# A nanobody against a lysine-rich face of a HicA toxin

The surface covered by this nanobody comprised a helix rich in lysine, the long loop that follows it, and a short loop nearby. Positive charges there alternated with hydrophobic side chains and glycines. The target was the HicA-family addiction module toxin of Candidatus Atribacteria bacterium HGW-Atribacteria-1. All structures and outcomes described here were predicted by modelling, and none was tested experimentally.

Target sequence: MSKYPIISGKRLIKALLKEGYIVYKGRRGKLGKGSHVSMKHPNNNRIITIVPNTSKDITKGLLATIRRQLNLSKEEFIKILSNS

Starting nanobody: QVQLVESGGGLVQAGGSLRLSCAASGFTSGVDFEHWYRQAPGKEREWVAAIYSPSGRTHYADSVKGRFTISRDNAKNTVYLQMNSLKPEDTAVYYCNVVHIDPNDDITQYWGQGTQVTVSA

Co-folded model of the target and the binder:
Amino acid sequence: MSKYPIISGKRLIKALLKEGYIVYKGRRGKLGKGSHVSMKHPNNNRIITIVPNTSKDITKGLLATIRRQLNLSKEEFIKILSNS
Amino acid sequence: QVQLVESGGGLVQAGGSLRLSCAASGFTSGVDFEHWYRQAPGKEREWVAAIYSPSGRTHYADSVKGRFTISRDNAKNTVYLQMNSLKPEDTAVYYCNVVHIDPNDDITQYWGQGTQVTVSA
């Protein structure tokens, strides 16, 4: 039974970028000024999530919510997170 | 001073090829996440391709997969978009985009000014 790894919001954003997810409505300049970063699937505009832009670890409950919003299986999501 | 300079756009007939370049300068640390976007007249800007430089991992929009190739020359700090089998629907202004993550994990987004690609029937 796979477990969610411990990961911060900022590291999750990096992991999603590595997997090909893109910043949605990102402005030119520093994105860290907002408390959250909107991200979307590059090929499906309906697959969107919001990630806390924080150095603090994301709760398991919030990780599960983000996974479901991204329409990912638990196994797929854990693989993405392990690449952070 | 951070700069992204695109080049290589132009007019080409359907079925032809073009190679776009984006030279990045002024970054004090590595540039890891590089993207191409495009915007056709009357449409929203759409993502085209991505490269994560350390691993060379690439991703493509479904509409260009198999026809376009993103690559990077780390020595020149330049990213390329090789566009083959071009179609009239590929006509757009193409934009280079960098998502830079500094050592404090702060995220900054940069855009080039764009280069026009026109594909005639």

Numbering runs sequentially along each chain and follows no antibody scheme. On the target, the helical part of the site ran from Lys10 to Glu19, the long loop from Gly20 to Leu31, and the short loop included Pro42 and Asn43. At each step, swaps were made in the working design, meaning the best nanobody so far, and the variant was compared with it.

## 1. His35 to Leu, Tyr52 to Gln and Ile107 to Gln

This triple variant, set against the working design, was predicted to be a far weaker binder. It had no reliable pose and was dropped. Before the swaps, His35 in CDR1 had grazed target Ile22, Tyr52 in CDR2 had rested on target Lys18, and Ile107 in CDR3 had packed against target Ile13 and Leu31. Polar glutamine may have suited those packing sites poorly, but no single swap could be blamed.

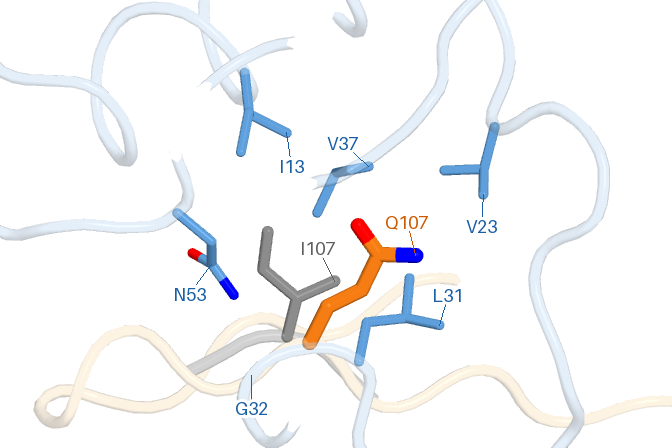
Ile107 to Gln, laid onto the earlier pose near target Ile13, Val23 and Leu31, with the old side chain gray, the new one orange and target residues blue. In every panel, a dashed line is a polar contact in that particular model; a bond that most other predictions lack is treated as absent in the text.

## 2. Phe33 to Leu, Asp106 to Gly and Ile107 to Leu

For these swaps, the predicted effect on binding was strongly unfavorable, and the working design was kept. Phe33 in CDR1 had lain across target Lys14, Leu17 and Lys18, while Asp106 in CDR3 had formed a salt bridge with target Lys10. The variant lost a ring and a charge and reshaped the side chain at 107. It could not be placed with confidence, so the individual effects were unresolved.

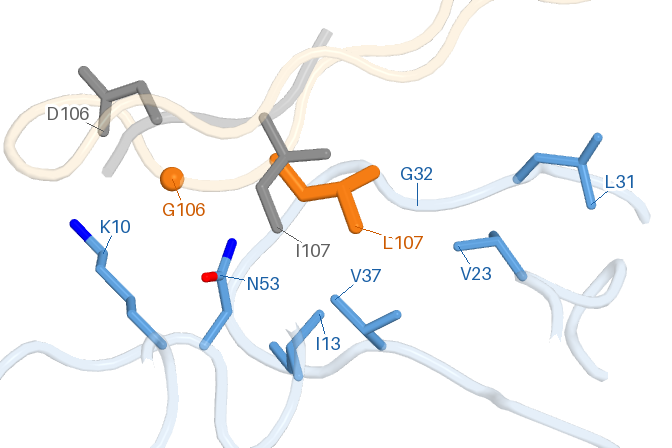
Ile107 to Leu and Asp106 to Gly, with target Lys10, Ile13 and Leu31.

## 3. Phe33 to Val, Asn104 to Gly and Ile107 to Leu

In summary, these swaps were predicted to be roughly neutral, and they were not adopted. Val33 only brushed target Leu17, and position 104 in CDR3 stayed marginal to target Lys10. Leu107 still packed on target Ile13 and Leu31, although the backbone hydrogen bond to Leu31 disappeared. Binder Asp105 gained a salt bridge to target Lys14, which may have offset these losses. In this combination, at least, the ring at 33 was dispensable.

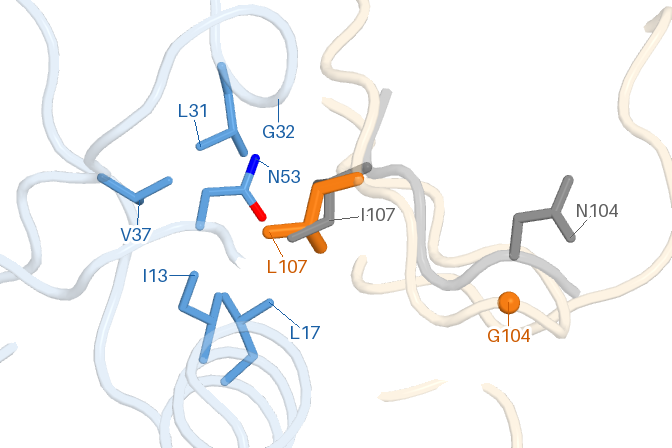
Ile107 to Leu and Asn104 to Gly, with target Ile13, Leu17 and Leu31.

## 4. Val31 to Ile

According to the prediction, Val31 to Ile made the binder no better or worse at holding the target. Neither side chain at this CDR1 position made a lasting contact, so the extra carbon presumably had nothing to pack against. Valine stayed.

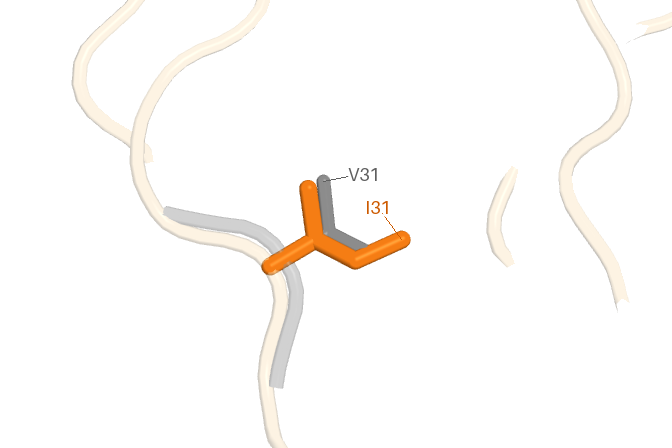
Val31 to Ile, with no target residue close enough to be drawn.

## 5. Phe33 to Met, Tyr52 to Phe and Thr108 to Asp

The computed outcome of these swaps for engagement of the target was a loss, and they were discarded. Met33 kept target Leu17 but released both flanking lysines, whereas Phe52 still packed on target Lys18 without its hydroxyl. In CDR3, Thr108 had packed on target Gly29 and Lys30, but Asp108 found no stable partner, even with that lysine nearby. Binder Asp62 also lost a hydrogen bond to target Asn43. Thinner packing at 33 and 108 was a plausible cause.

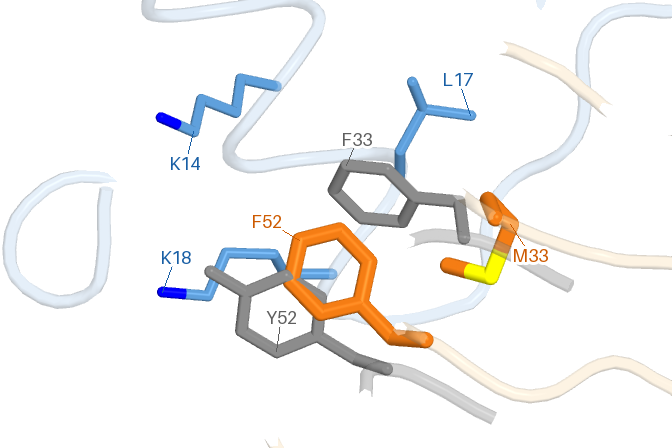
Phe33 to Met and Tyr52 to Phe, with target Lys14, Leu17 and Lys18.

## 6. Thr108 to Ser

For Thr108 to Ser, the predicted binding verdict was favorable, and the variant became the working design. Serine, which lacks threonine's methyl group, touched target Gly29, Lys30 and Leu31 only lightly. Framework Tyr37 gained a hydrogen bond to the backbone of target Val23, while Phe33 lost its packing on target Lys14 and Asp62 lost a hydrogen bond to target Asn43. The smaller side chain may have let the binder settle differently against the long loop, though the contacts did not clearly account for the gain.

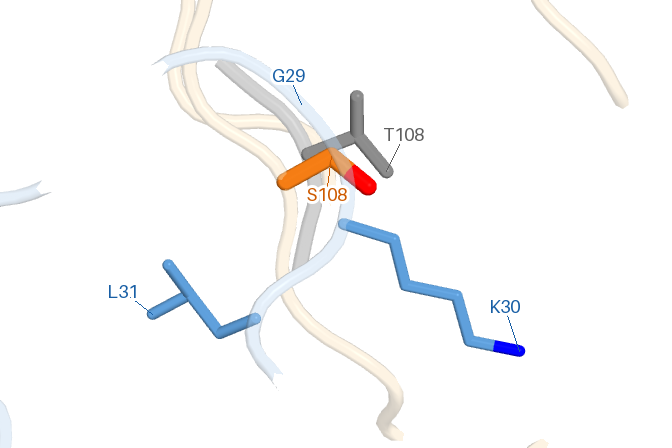
Thr108 to Ser, with target Gly29, Lys30 and Leu31.

## 7. Val31 to Asp

The Val31 to Asp variant, set against the working design, was predicted to be about an equivalent binder. Valine now just reached target Lys14, and aspartate turned that contact into a salt bridge. Exposed ion pairs often earn little because both charges must shed water, which may explain the result. The swap was not taken up at this step.

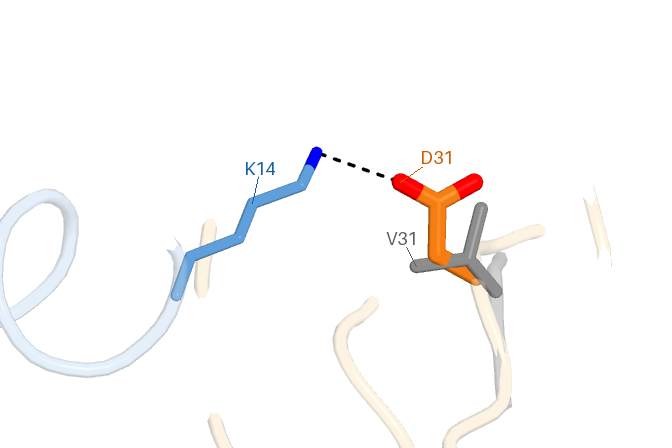
Val31 to Asp, with target Lys14.

## 8. Phe33 to Glu, Ile107 to Lys and Gln109 to Glu

The modelled effect of these swaps on binding was strongly unfavorable. No dependable pose emerged, and the working design stood. Charges replaced both Phe33, which had packed on target Leu17 and Lys18, and Ile107, which had packed on target Ile13 and Leu31. Burying a charge against such hydrocarbon would be costly. Gln109 in CDR3 had bonded to target Gly29 backbone to backbone, so the role of its side chain was unclear.

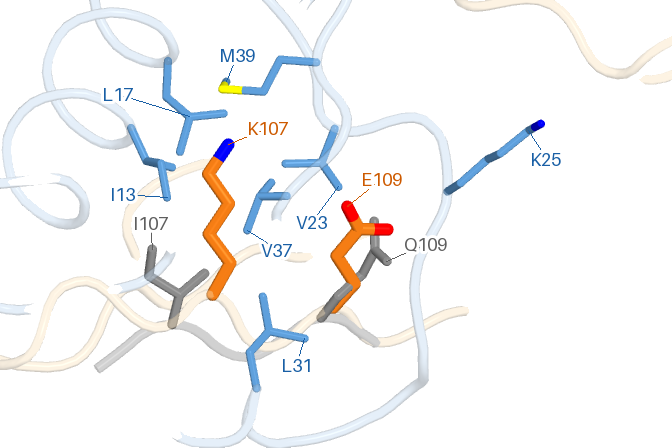
Ile107 to Lys and Gln109 to Glu, laid onto the earlier pose near target Ile13, Lys25 and Leu31.

## 9. Phe33 to Trp

Phe33 to Trp amounted to a large predicted setback and was rejected. Tryptophan kept the packing on target Leu17 and Lys18, reached Gly20 and hydrogen-bonded to the Leu17 backbone. Binder His35, Ile101 and Asp105 gained contacts too. However, framework Tyr60 and Asp62 lost their backbone hydrogen bonds to target Asn43. The larger ring may have shifted the binder, enriching one part of the interface while prying another loose.

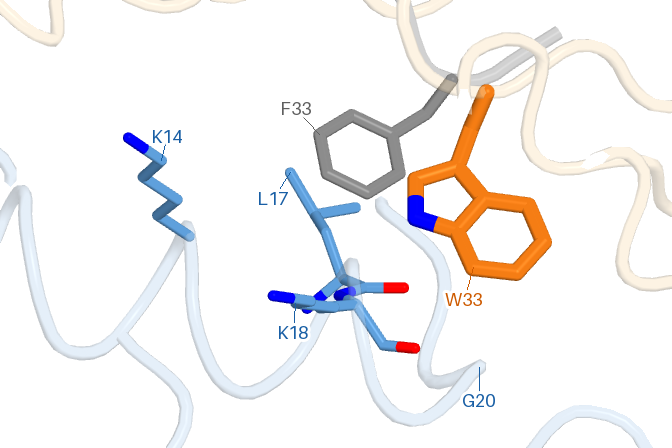
Phe33 to Trp, with target Lys14, Leu17, Lys18 and Gly20.

## 10. Val31 to Ile, Phe33 to Ile and Ser108 to Thr

According to the model, these swaps made the binder much worse at holding the target, and none was kept. Ile31 skimmed target Lys14 as valine had. Ile33 held target Leu17 but lost Lys18, and the restored Thr108 made no persistent contact. Reversing the gain of step 6 probably contributed, alongside the reduced coverage of the helix.

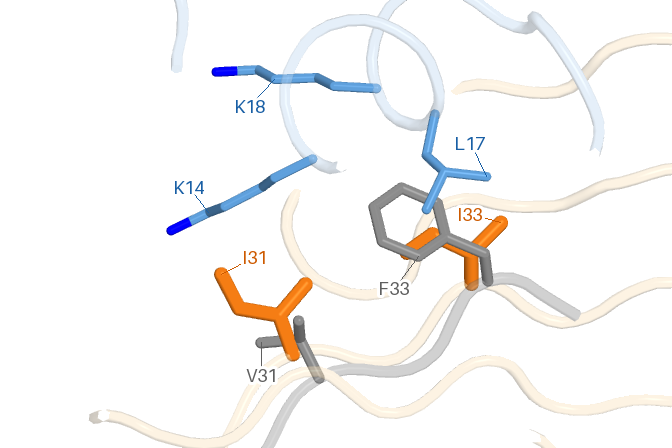
Phe33 to Ile and Val31 to Ile, with target Lys14, Leu17 and Lys18.

## 11. Phe33 to Glu

The predicted outcome of Phe33 to Glu for target engagement was a large loss. The variant had no trustworthy pose, and phenylalanine stayed. Nearby lysines might seem to invite an acid, but the ring had packed on target Leu17 and Lys18, and a lysine's stem is itself hydrocarbon. The site apparently needed nonpolar contact. This swap alone could have accounted for the outcome of step 8.

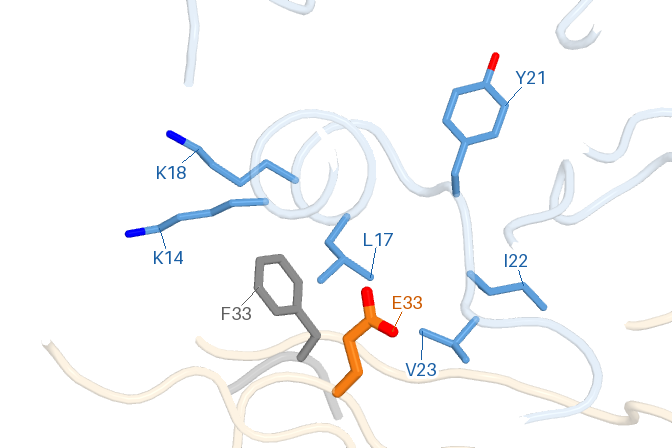
Phe33 to Glu, with target Lys14, Leu17, Lys18 and Ile22.

## 12. Tyr110 to Trp

For Tyr110 to Trp, the computed binding verdict was about neutral. Tyrosine at this CDR3 position had packed on target Arg28 and Gly29, and tryptophan kept only Gly29. Its broader ring may have made up for the lost contact, but it offered no advantage and was not retained.

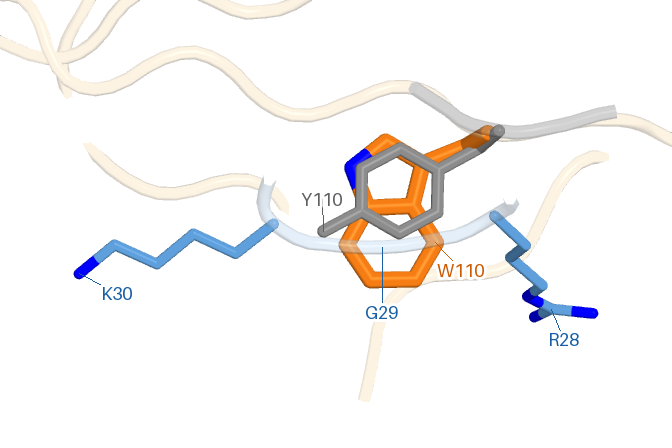
Tyr110 to Trp, with target Arg28, Gly29 and Lys30.

## 13. Val31 to Asp, Pro54 to Gly and Val99 to Ile

This variant, set against the working design, was predicted to be a stronger binder, and all three swaps were carried forward. Asp31 both packed on target Lys14 and formed a salt bridge with it. Position 54 in CDR2 had no regular target contact before or after, and Ile99 in CDR3 packed on target Val23 as valine had. Because Asp31 alone had been neutral, the gain seemed to need at least one other swap. Isoleucine may have fitted more snugly, or glycine may have relaxed CDR2.

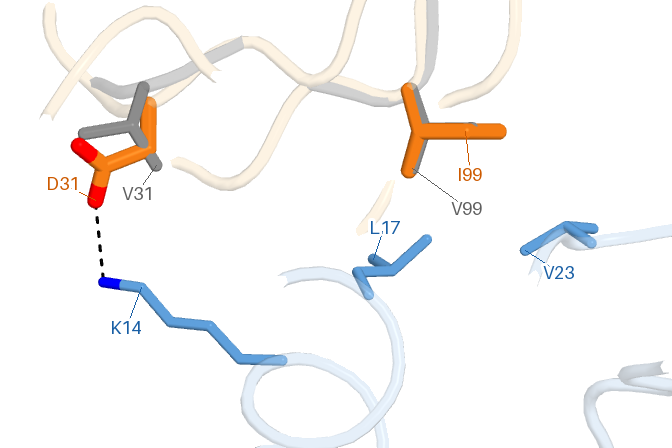
Val99 to Ile and Val31 to Asp, with target Lys14, Leu17 and Val23.

## 14. Asp31 to Trp, Phe33 to Trp and Ile101 to Glu

For these swaps, the predicted effect on binding was strongly unfavorable, leaving the working design unchanged. Trp31 gave up the contact with target Lys14. Trp33 packed only on target Leu17, where phenylalanine had covered Lys14 and Lys18 as well. In CDR3, Glu101 kept isoleucine's packing on target Lys14 and added a salt bridge, as did Asp105, but Arg57 in CDR2 lost its bridge to target Glu19. Given step 9, Trp33 was a likely contributor.

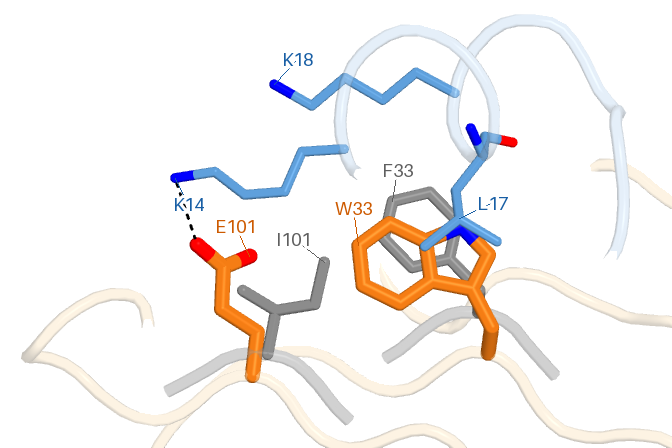
Phe33 to Trp and Ile101 to Glu, with target Lys14, Leu17 and Lys18.

## 15. Asp31 to Tyr

In summary, Asp31 to Tyr was a predicted setback, and aspartate was kept. Tyrosine packed on target Lys14 and Lys18 but could not form the salt bridge, and a new bridge from binder Asp105 to Lys14 did not compensate. Since uncharged valine had matched aspartate earlier, the ring's bulk may have mattered as much as the missing charge.

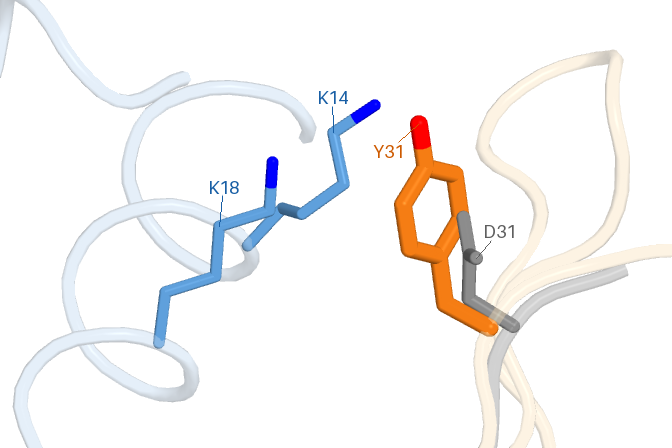
Asp31 to Tyr, with target Lys14 and Lys18.

## 16. Asp31 to Pro, Phe33 to Ile and Ser108 to Asp

According to the prediction, these swaps made the binder far worse at holding the target. The variant lacked a credible pose and was set aside. It removed the Asp31 salt bridge to target Lys14, took the ring off the target helix, and put a charge where serine had brushed target Gly29 and Lys30. Proline may also have distorted CDR1, but these effects could not be separated.

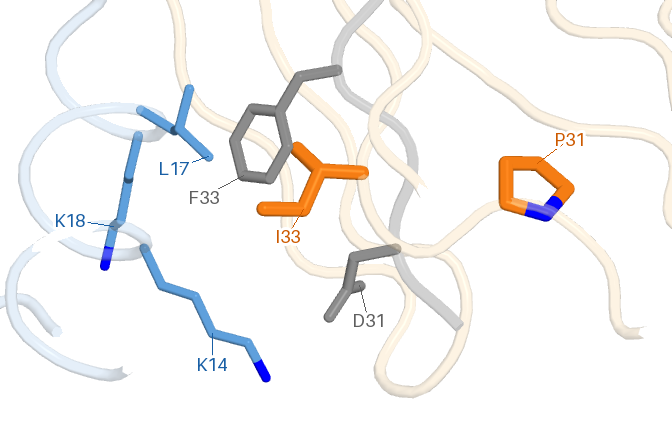
Phe33 to Ile and Asp31 to Pro, with target Lys14, Leu17 and Lys18.

## 17. Asp106 to Gly

The modelled outcome of Asp106 to Gly for target engagement was a loss, so aspartate stayed. It had formed salt bridges with target Lys10 and Lys30, linking the helix and the long loop, whereas glycine merely grazed Lys10. Binder Asp105 picked up Lys30 but lost its packing on Lys10, and His59 in CDR2 gained contacts with target Lys18 and Glu19. These adjustments apparently could not replace an acid placed between the lysines.

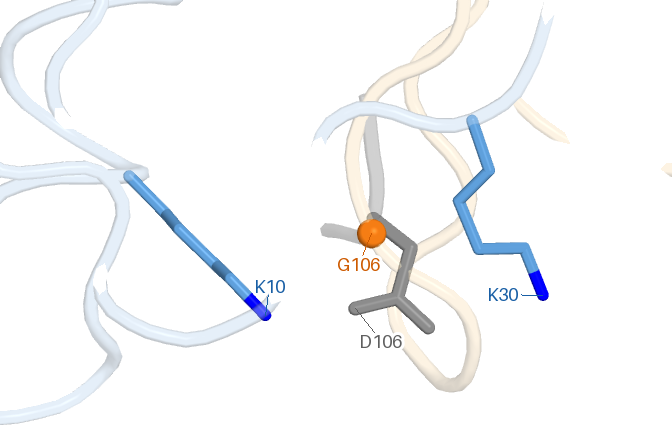
Asp106 to Gly, with target Lys10 and Lys30.

## What the target wants from a binder

The best design was that of step 13, which carried Val31 to Asp, Pro54 to Gly, Val99 to Ile and Thr108 to Ser. It was predicted to bind far better than the starting nanobody, with a confidently modelled interface.

Final nanobody: QVQLVESGGGLVQAGGSLRLSCAASGFTSGDDFEHWYRQAPGKEREWVAAIYSGSGRTHYADSVKGRFTISRDNAKNTVYLQMNSLKPEDTAVYYCNVIHIDPNDDISQYWGQGTQVTVSA

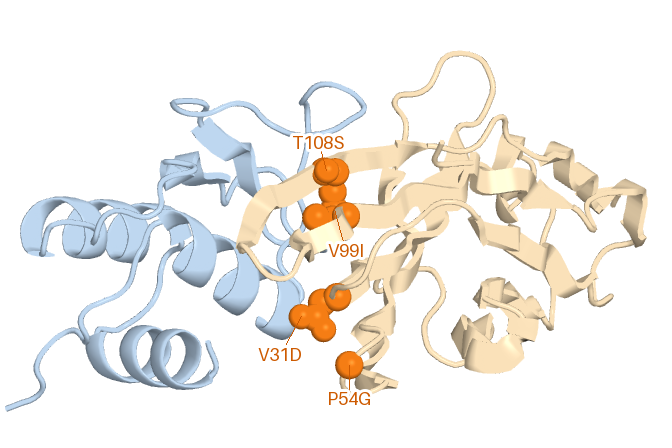
The final complex, with the target pale blue, the binder pale orange and the side chains that differ from the start as orange spheres.

The predictions favored nonpolar packing flanked by well-placed charges. Against the target helix, phenylalanine at binder position 33 remained the choice, although valine was tolerated in one combination. Aliphatic side chains at 107 and 99 suited the target's Ile13, Leu31 and Val23. An acid at 106 had the clearest support among the charges, while Asp31, Asp105 and Arg57 paired with target Lys14, Arg11 and Glu19.

Along the target's long loop, the models preferred a small serine at 108, between the backbone hydrogen bonds of Ile107 and Gln109, and accepted either aromatic tried at 110. Framework Tyr37 and Trp47 covered target Ile22, and Tyr60 and Asp62 held target Asn43, though these positions were never varied.

The predictions argued against glutamate or tryptophan at 33, bulky rings at 31 and removal of the acid at 106. Polar or charged residues at 107 and aspartate at 108 were also suspect, but were tried only alongside other swaps. Added contacts were a poor guide to predicted binding, especially when others were lost elsewhere on the interface.